Editing a nanobody against an MMB_0454 family protein

The starting design is a nanobody of 118 residues, modelled with its loops against a helical face of an MMB_0454 family protein from Mycoplasmatota and its framework reaching a nearby strand. All the structures here are computed, as is the direction of every change in binding, and none has been checked by experiment.

Target sequence: MYYIVRNHSANQAYGVHVNVFKQQIDHLLSKYEYLEVEGSSDVQVTENNNNVKVKVTFRINGNHNVSSVVKELYNGIENIVKLLITSKPENIQLNILN

Starting nanobody sequence: QVQLQESGGGLVQAGGSLRLSCAGSGRTDSIGLMAWFRQAPGKEREFVSSIGRSGSDIVYRDSVKGRFTIARDNAANAVYLQMNSLKPEDTAVYYCAALDDDEYKIYWGQGTQVTVSS

Predicted complex (target, then binder):
Amino acid sequence: MYYIVRNHSANQAYGVHVNVFKQQIDHLLSKYEYLEVEGSSDVQVTENNNNVKVKVTFRINGNHNVSSVVKELYNGIENIVKLLITSKPENIQLNILN
Amino acid sequence: QVQLQESGGGLVQAGGSLRLSCAGSGRTDSIGLMAWFRQAPGKEREFVSSIGRSGSDIVYRDSVKGRFTIARDNAANAVYLQMNSLKPEDTAVYYCAALDDDEYKIYWGQGTQVTVSS
Repeated sequence: MYYIVRNHSANQAYGVHVNVFKQQIDHLLSKYEYLEVEGSSDVQVTENNNNVKVKVTFRINGNHNVSSVVKELYNGIENIVKLLITSKPENIQLNILN
Repeated sequence: QVQLQESGGGLVQAGGSLRLSCAGSGRTDSIGLMAWFRQAPGKEREFVSSIGRSGSDIVYRDSVKGRFTIARDNAANAVYLQMNSLKPEDTAVYYCAALDDDEYKIYWGQGTQVTVSS
């Protein structure tokens, strides 16, 4: 179980449990029944403990617009992170398998 | 599609207590994570506390931990912030926020002023 301890800027000092990010991101992914997610979302705390990197690996089943799916997932993950730590994630990696 | 309305702010002396409420209306069945933020004059908006859909996964800003308690009533589509042992540095406009699980959008309330006098 991972904790994020934030010294964001001089005016922002709080922690967010890594499980909070994972739960919200995994919930987002579950809304797409045509996604076959490999494992669960991977949320890593950055070196300075002030942000996160998100990696999701999945397969798209059926005939779906990949660009639309990617855009929706990027926006959803970005909004989750912004709500929790008031910053965009340092990185979002979406790995689409064949 | 979701509207949030804060209430319960006011003027209180240091050491006092206030209870903030945030009522949700509109398409509230899709609301997942809910949170409180605050913004003091001339400062950036900062996270205070959050609570997950089930009422679990509670997070607090370190400076309010032990003094503030977040709670959620899904039947009332409401979130609450009990603020005890208030300090002048808690003076801010407090905003309610909610994450829509269907469209993955963030909704904000208009804010309620909390002023803590020494």

Residues are numbered sequentially along each chain, not by an antibody scheme. The nanobody's CDR3 lies across the target's helices: Asp101 and Asp102 meet the target's His27 and Lys31, while Leu99, Tyr104 and Ile106 gather around its Asn79. Leu33 in CDR1 and Phe37 in the framework both rest on the target's Leu83. Asp57 and Val59 in CDR2 reach the target's Gln23, Val16 and Val20, and the framework residues Phe47 and Arg61 lie against its Tyr14.

Each design below makes one edit to the parent sequence, meaning the best predicted binder up to that point, and is compared with it.

What does Y104P, a proline in CDR3, do to the starting design? It is predicted to impair binding. The nanobody's Tyr104 packs against the target's Leu28 and Gly76 and hydrogen bonds to the backbone of Leu28, while its own backbone bonds to the target's Asn79. The proline design cannot be placed on the target with confidence, so its contacts are unknown. Proline has no polar side chain or backbone NH to offer and restricts the shape of a loop, any of which could matter here. Tyr104 stays.

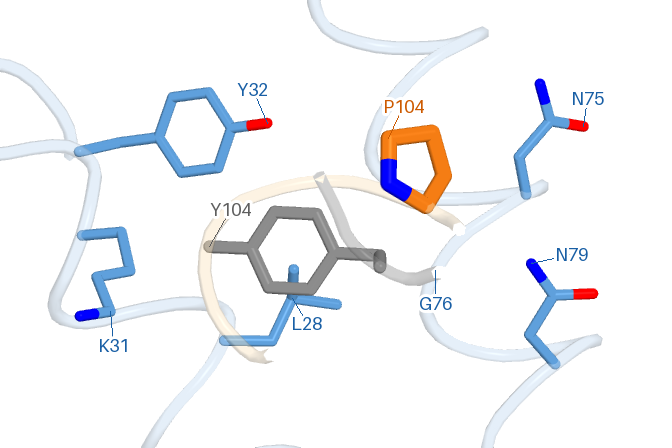
Y104P laid onto the parent's pose near the target's Leu28, Gly76 and Asn79, with the old side chain gray, the new one orange and target residues blue. Throughout, dashed lines are the polar contacts of just the one model drawn; the text follows the consensus of the predictions, so the two can differ.

How does I106V, further along CDR3, fare? This design is predicted to bind more weakly. The nanobody's Ile106 lies against the target's Asn79 and Leu83, and with valine no reliable pose emerges. Valine keeps the branched, nonpolar character but is one carbon shorter, which suggests that the extra reach of isoleucine is useful. The parent sequence is unchanged.

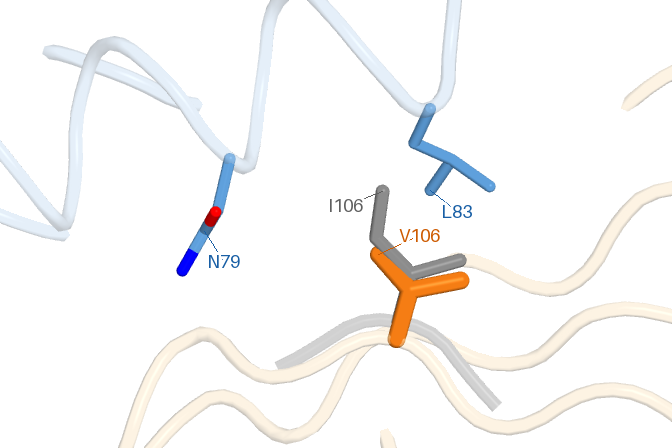
I106V beside the target's Asn79 and Leu83.

What happens with Y104K, a lysine in place of the CDR3 tyrosine? The predicted effect is negative, and the placement of the nanobody is again uncertain. Lysine can donate hydrogen bonds, but it is long, flexible and positively charged. It may be poorly suited to the snug spot tyrosine occupies against the target's Leu28 and Gly76, particularly with the target's own Lys31 nearby. The edit is dropped.

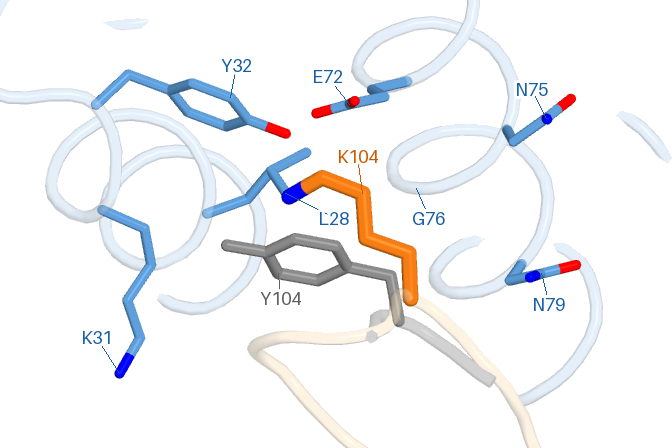
Y104K overlaid on the parent's pose, among target residues that include Leu28, Lys31, Glu72 and Asn79.

And Y104I, which puts a branched hydrocarbon at the same position? It gives a poorer predicted binder, also without a dependable pose. Isoleucine cannot replace the side-chain hydrogen bond that tyrosine makes to the backbone of the target's Leu28, and its branch crowds the loop's own backbone. Nonpolar bulk alone seems insufficient here, and the starting design remains the parent sequence.

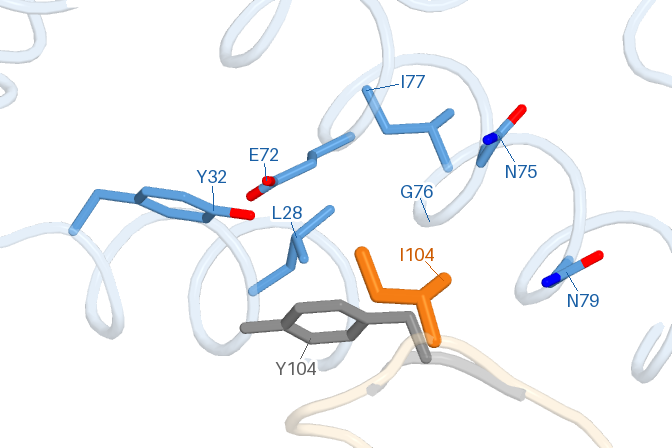
Y104I set on the parent's pose, with the target's Leu28, Tyr32, Gly76 and Asn79 among the residues drawn.

What comes of E103T, one step earlier in CDR3? It is predicted to improve binding. Neither the glutamate nor the threonine keeps a steady contact with the target, so local contacts do not explain the gain. The differences appear elsewhere: the nanobody's Ala35 now meets the target's Leu83, and its Asp62 settles against the target's Ala13 with a hydrogen bond between their backbones, while its Asp57 gives up a bond to the target's Gln23. Removing a charge from a run of acidic residues may let the loop, and with it the whole nanobody, sit a little differently. Thr103 joins the parent sequence.

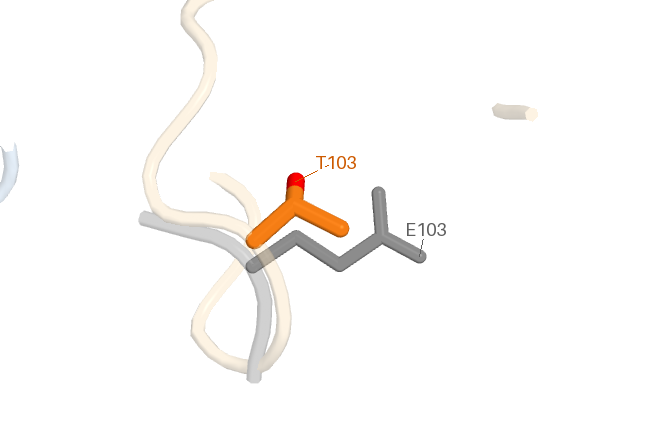
E103T, with no target residue near enough to be drawn.

How does D101Y, which trades a small CDR3 acid for an aromatic ring, turn out? The design is predicted to bind more tightly. The nanobody's Asp101 touches the target's His27 and hydrogen bonds to it. Tyr101 still leans on His27 but makes its hydrogen bond to the target's Gln24, a turn away along the helix. The likely advantage is that tyrosine supplies both a broad, flat surface and a polar tip with longer reach. The parent sequence now carries Tyr101 and Thr103.

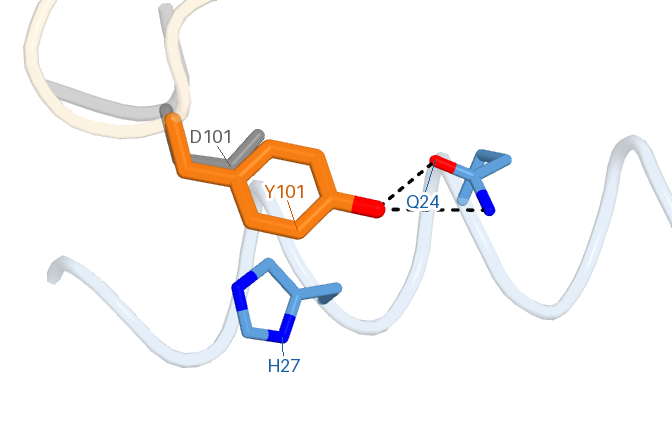
D101Y next to the target's Gln24 and His27.

What about L33I, an exchange of isomers in CDR1? Its predicted effect is negative. Leucine and isoleucine both rest on the target's Gln24, Leu83 and Leu84, so no lost partner accounts for the result. Isoleucine branches closer to the backbone and may simply fit that surface less well. The nanobody keeps Leu33.

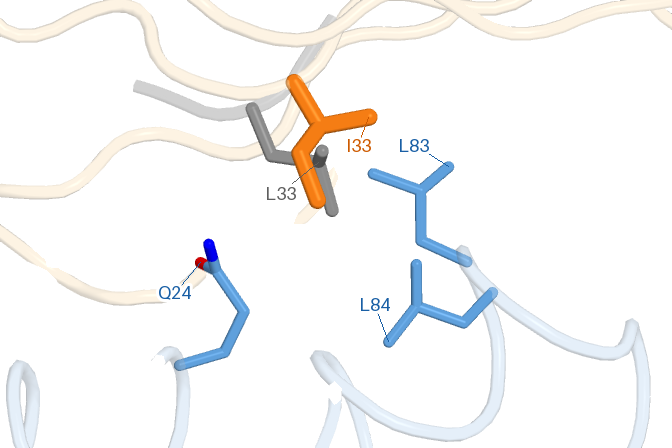
L33I against the target's Gln24, Leu83 and Leu84.

Where does Y101L, a leucine for the new CDR3 tyrosine, lead? It is predicted to impair binding severely. Leu101 still touches the target's His27 but cannot hydrogen bond to its Gln24, and further off the nanobody's Phe37 loses contact with the target's Thr86. A nonpolar side chain beside His27 is apparently not enough, although the edit removes the ring and the hydroxyl together and cannot tell us which matters more. Tyr101 is retained.

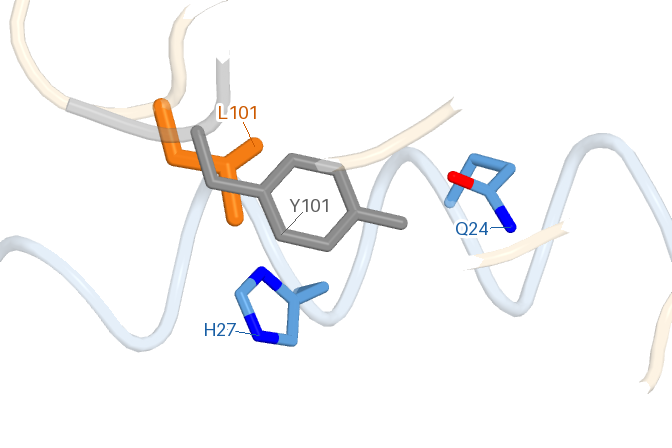
Y101L with the target's Gln24 and His27.

What does A97L do at the base of CDR3? It yields a much poorer predicted binder. The nanobody's Ala97 only grazes the target's Leu83, and the leucine design finds no trustworthy pose. A faint contact need not mean there is space to fill: a larger side chain could collide with Leu83 or push aside the nanobody residues already packed around it. The alanine stays.

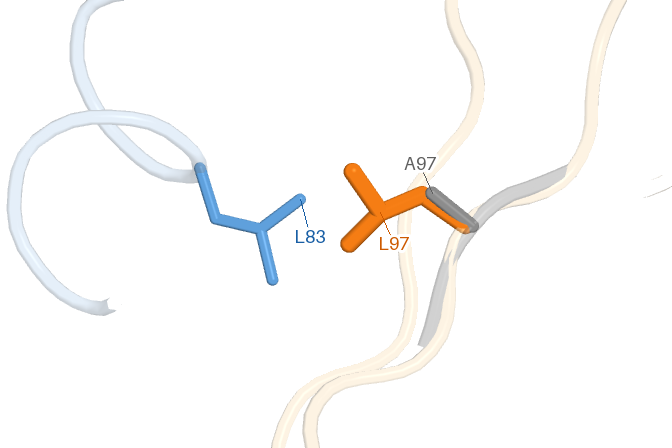
A97L laid onto the parent's pose beside the target's Leu83.

How does D102E, which lengthens a CDR3 acid by one carbon, compare? Predicted binding is essentially unchanged. In the starting design, Asp102 forms a salt bridge with the target's Lys31, but in the current parent it bonds to that lysine through its backbone, and Glu102 does the same. A contact made by the backbone would be expected to care little about side-chain length. The parent sequence keeps Asp102.

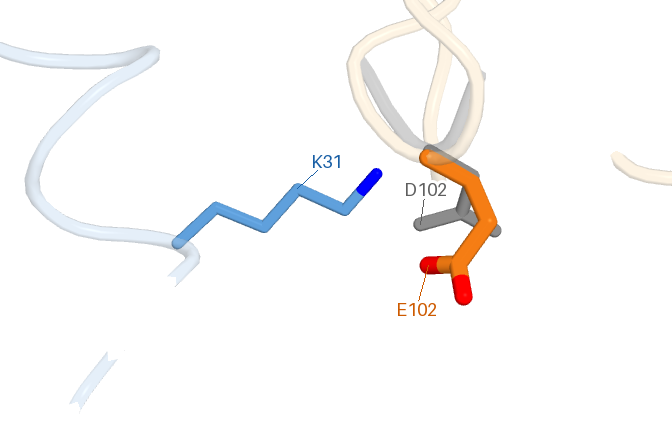
D102E near the target's Lys31.

What is the effect of I31L in CDR1? The predicted effect is neutral. Neither isoleucine nor leucine at this nanobody position stays in contact with the target, and the two are alike in size and chemistry, so there is little for the interface to notice. The edit is not carried forward.

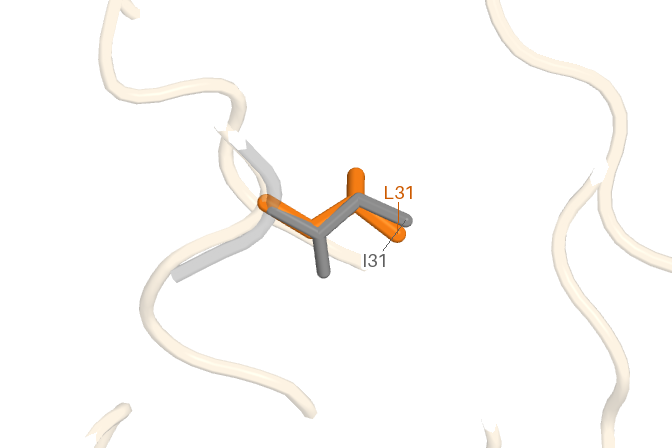
I31L, which has no target residue close enough to show.

What happens when Y104N puts a small amide in place of the tyrosine at position 104? The edit is predicted to improve binding. In this parent, Tyr104 packs on the target's Leu28, Gly76 and Ile80 and hydrogen bonds to the backbone of Leu28. Asn104 instead lies against the target's Asn75 and Gly76 and bonds to its Tyr32 and the backbone of its Glu72, while the loop's backbone bond to the target's Asn79 survives. Elsewhere, the nanobody's Arg53 gains contact with the target's His27, Asp57 bonds to the target's Gln24 and Val59 packs on the target's Val20, though Asp102 lets go of Lys31.

A ring is thus not required at position 104. A short, neutral amide can both donate and accept hydrogen bonds close to the helix, a combination that proline, lysine and isoleucine lack. Those three were tried in the starting design, however, so the comparison is imperfect. Asn104 enters the parent sequence alongside Tyr101 and Thr103.

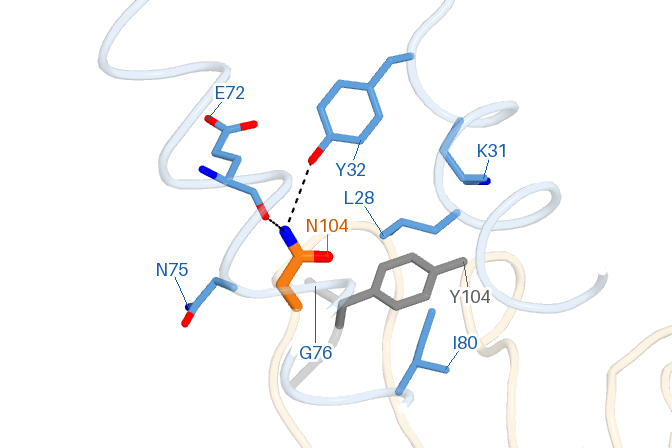
Y104N among the target's Leu28, Tyr32, Glu72, Asn75, Gly76 and Ile80.

How does Y101E, which returns an acid to position 101, fare in this setting? The design is predicted to bind far more weakly. The nanobody's Tyr101 now packs on the target's Leu28 and Ile80 as well as His27, and still bonds to Gln24. Glu101 gives up these interactions for a hydrogen bond to His27 and a contact with the target's Lys31. The nanobody's Arg53 also loses His27, and its Leu99 loses the target's Asn79. A charged group seems a poor substitute for a ring that covers nonpolar surface between the helices, so the tyrosine remains.

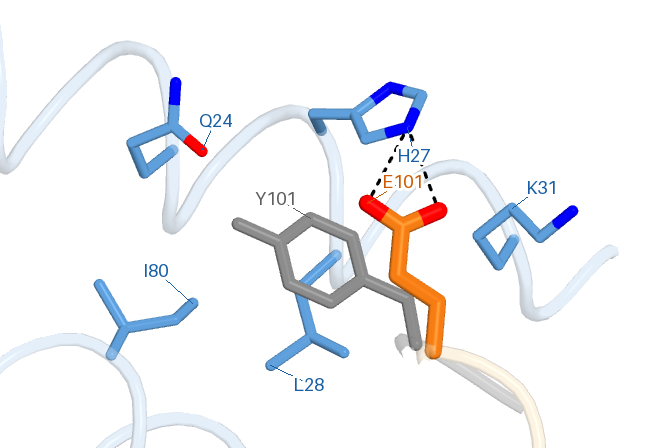
Y101E with the target's Gln24, His27, Leu28, Lys31 and Ile80.

And Y101Q, the uncharged counterpart of that edit? The predicted effect is strongly negative, and the model cannot settle on a pose. Glutamine can form hydrogen bonds, but it lacks the broad face that tyrosine presents to the target's His27, Leu28 and Ile80. Taken with aspartate, leucine and glutamate, it suggests that neither polarity nor nonpolar bulk alone matches a ring with a polar tip. The parent sequence stands.

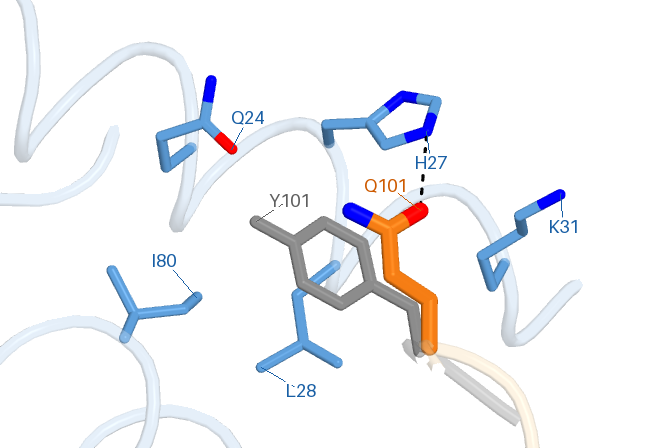
Y101Q surrounded by the target's Gln24, His27, Leu28, Lys31 and Ile80.

What does G52H, which adds a side chain in CDR2, bring about? It is predicted to impair binding greatly. The nanobody's Gly52 just brushes the target's Gln24, and the histidine design has no convincing placement. The ring may crowd the target's helix, or the loop may depend on the backbone freedom of glycine. Gly52 is kept.

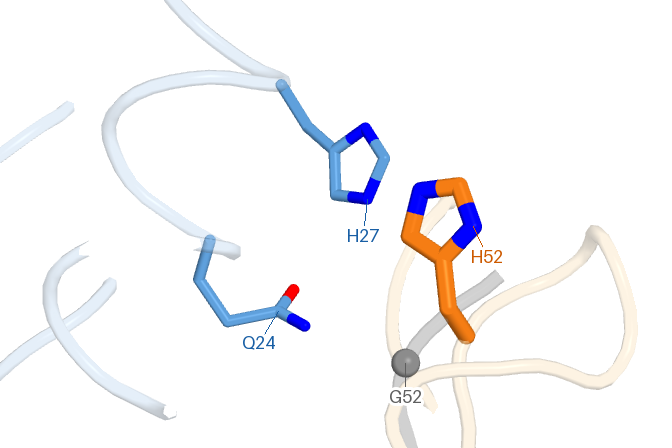
G52H close to the target's Gln24 and His27.

What follows from S50D, also in CDR2? The design is a far poorer predicted binder. The nanobody's Ser50 makes only slight contact with the target's Leu84, and with aspartate the pose becomes uncertain. The edit would put a charge near the target's nonpolar Val20 and Leu84, where it would probably lose water without gaining a partner. The serine stays.

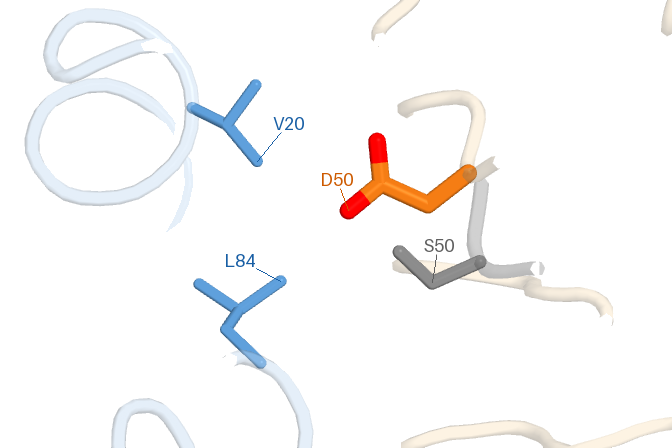
S50D near the target's Val20 and Leu84.

How does S56T, which adds a methyl group in CDR2, compare? It makes no appreciable difference to predicted binding. Serine and threonine alike only skim the target's Gln23, suggesting an edge position with room for a small addition but nothing to gain from it. The parent sequence keeps Ser56.

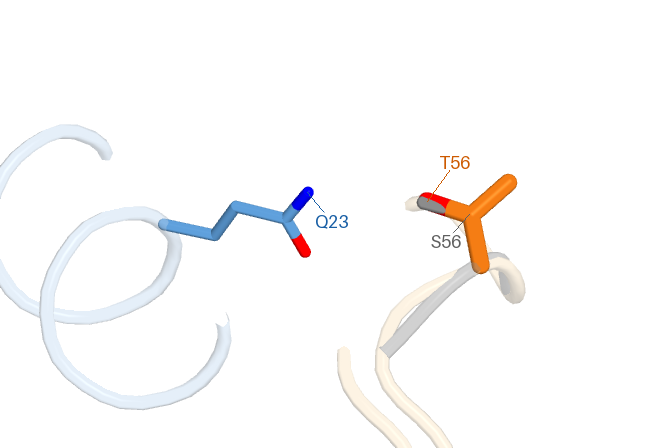
S56T beside the target's Gln23.

The best design overall carries D101Y, E103T and Y104N, all in CDR3. It is predicted to bind far more tightly than the starting design, and its interface is modelled with confidence.

Final nanobody sequence: QVQLQESGGGLVQAGGSLRLSCAGSGRTDSIGLMAWFRQAPGKEREFVSSIGRSGSDIVYRDSVKGRFTIARDNAANAVYLQMNSLKPEDTAVYYCAALDYDTNKIYWGQGTQVTVSS

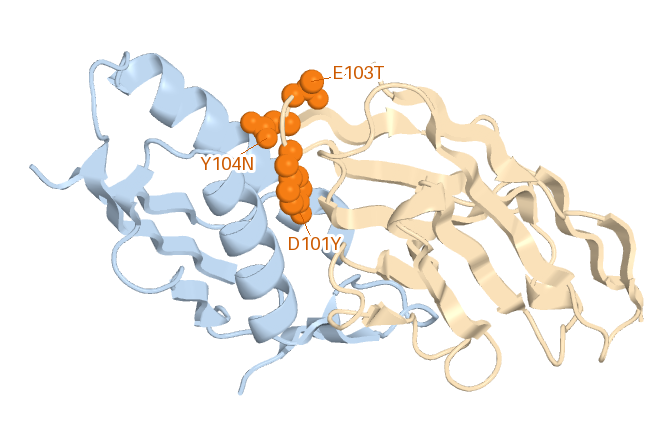
The whole final complex, with the target pale blue, the nanobody pale orange and the side chains that differ from the start as orange spheres.

What, then, does this target want from a binder? In CDR3, the predictions favor tyrosine at position 101, with a ring to cover the target's His27, Leu28 and Ile80 and a hydroxyl to reach its Gln24. At position 104 they favor a small, neutral amide that bonds to the target's Tyr32 and the backbone of its Glu72. Threonine is preferred to glutamate at position 103, apparently for indirect reasons.

Around the target's Asn79, Ile80, Leu83 and Leu84, the modelled interface rests on the nanobody's nonpolar Leu33, Phe37, Leu99 and Ile106, and even conservative edits at positions 33 and 106 weaken predicted binding. The nanobody's Arg53, Asp57 and Val59 meet the helix running from the target's Val20 to His27, and its Phe47, Arg61 and Asp62 meet the stretch from the target's Asn11 to Tyr14, though none of these was edited.

The predictions argue against leucine, glutamine or an acid at nanobody position 101, and against proline, lysine or isoleucine at 104. They also favor leaving Ser50, Gly52 and Ala97 small and uncharged, since the larger or charged replacement tried at each carries a heavy predicted cost. Positions 31, 56 and 102 tolerate the conservative edits tried, with no predicted gain.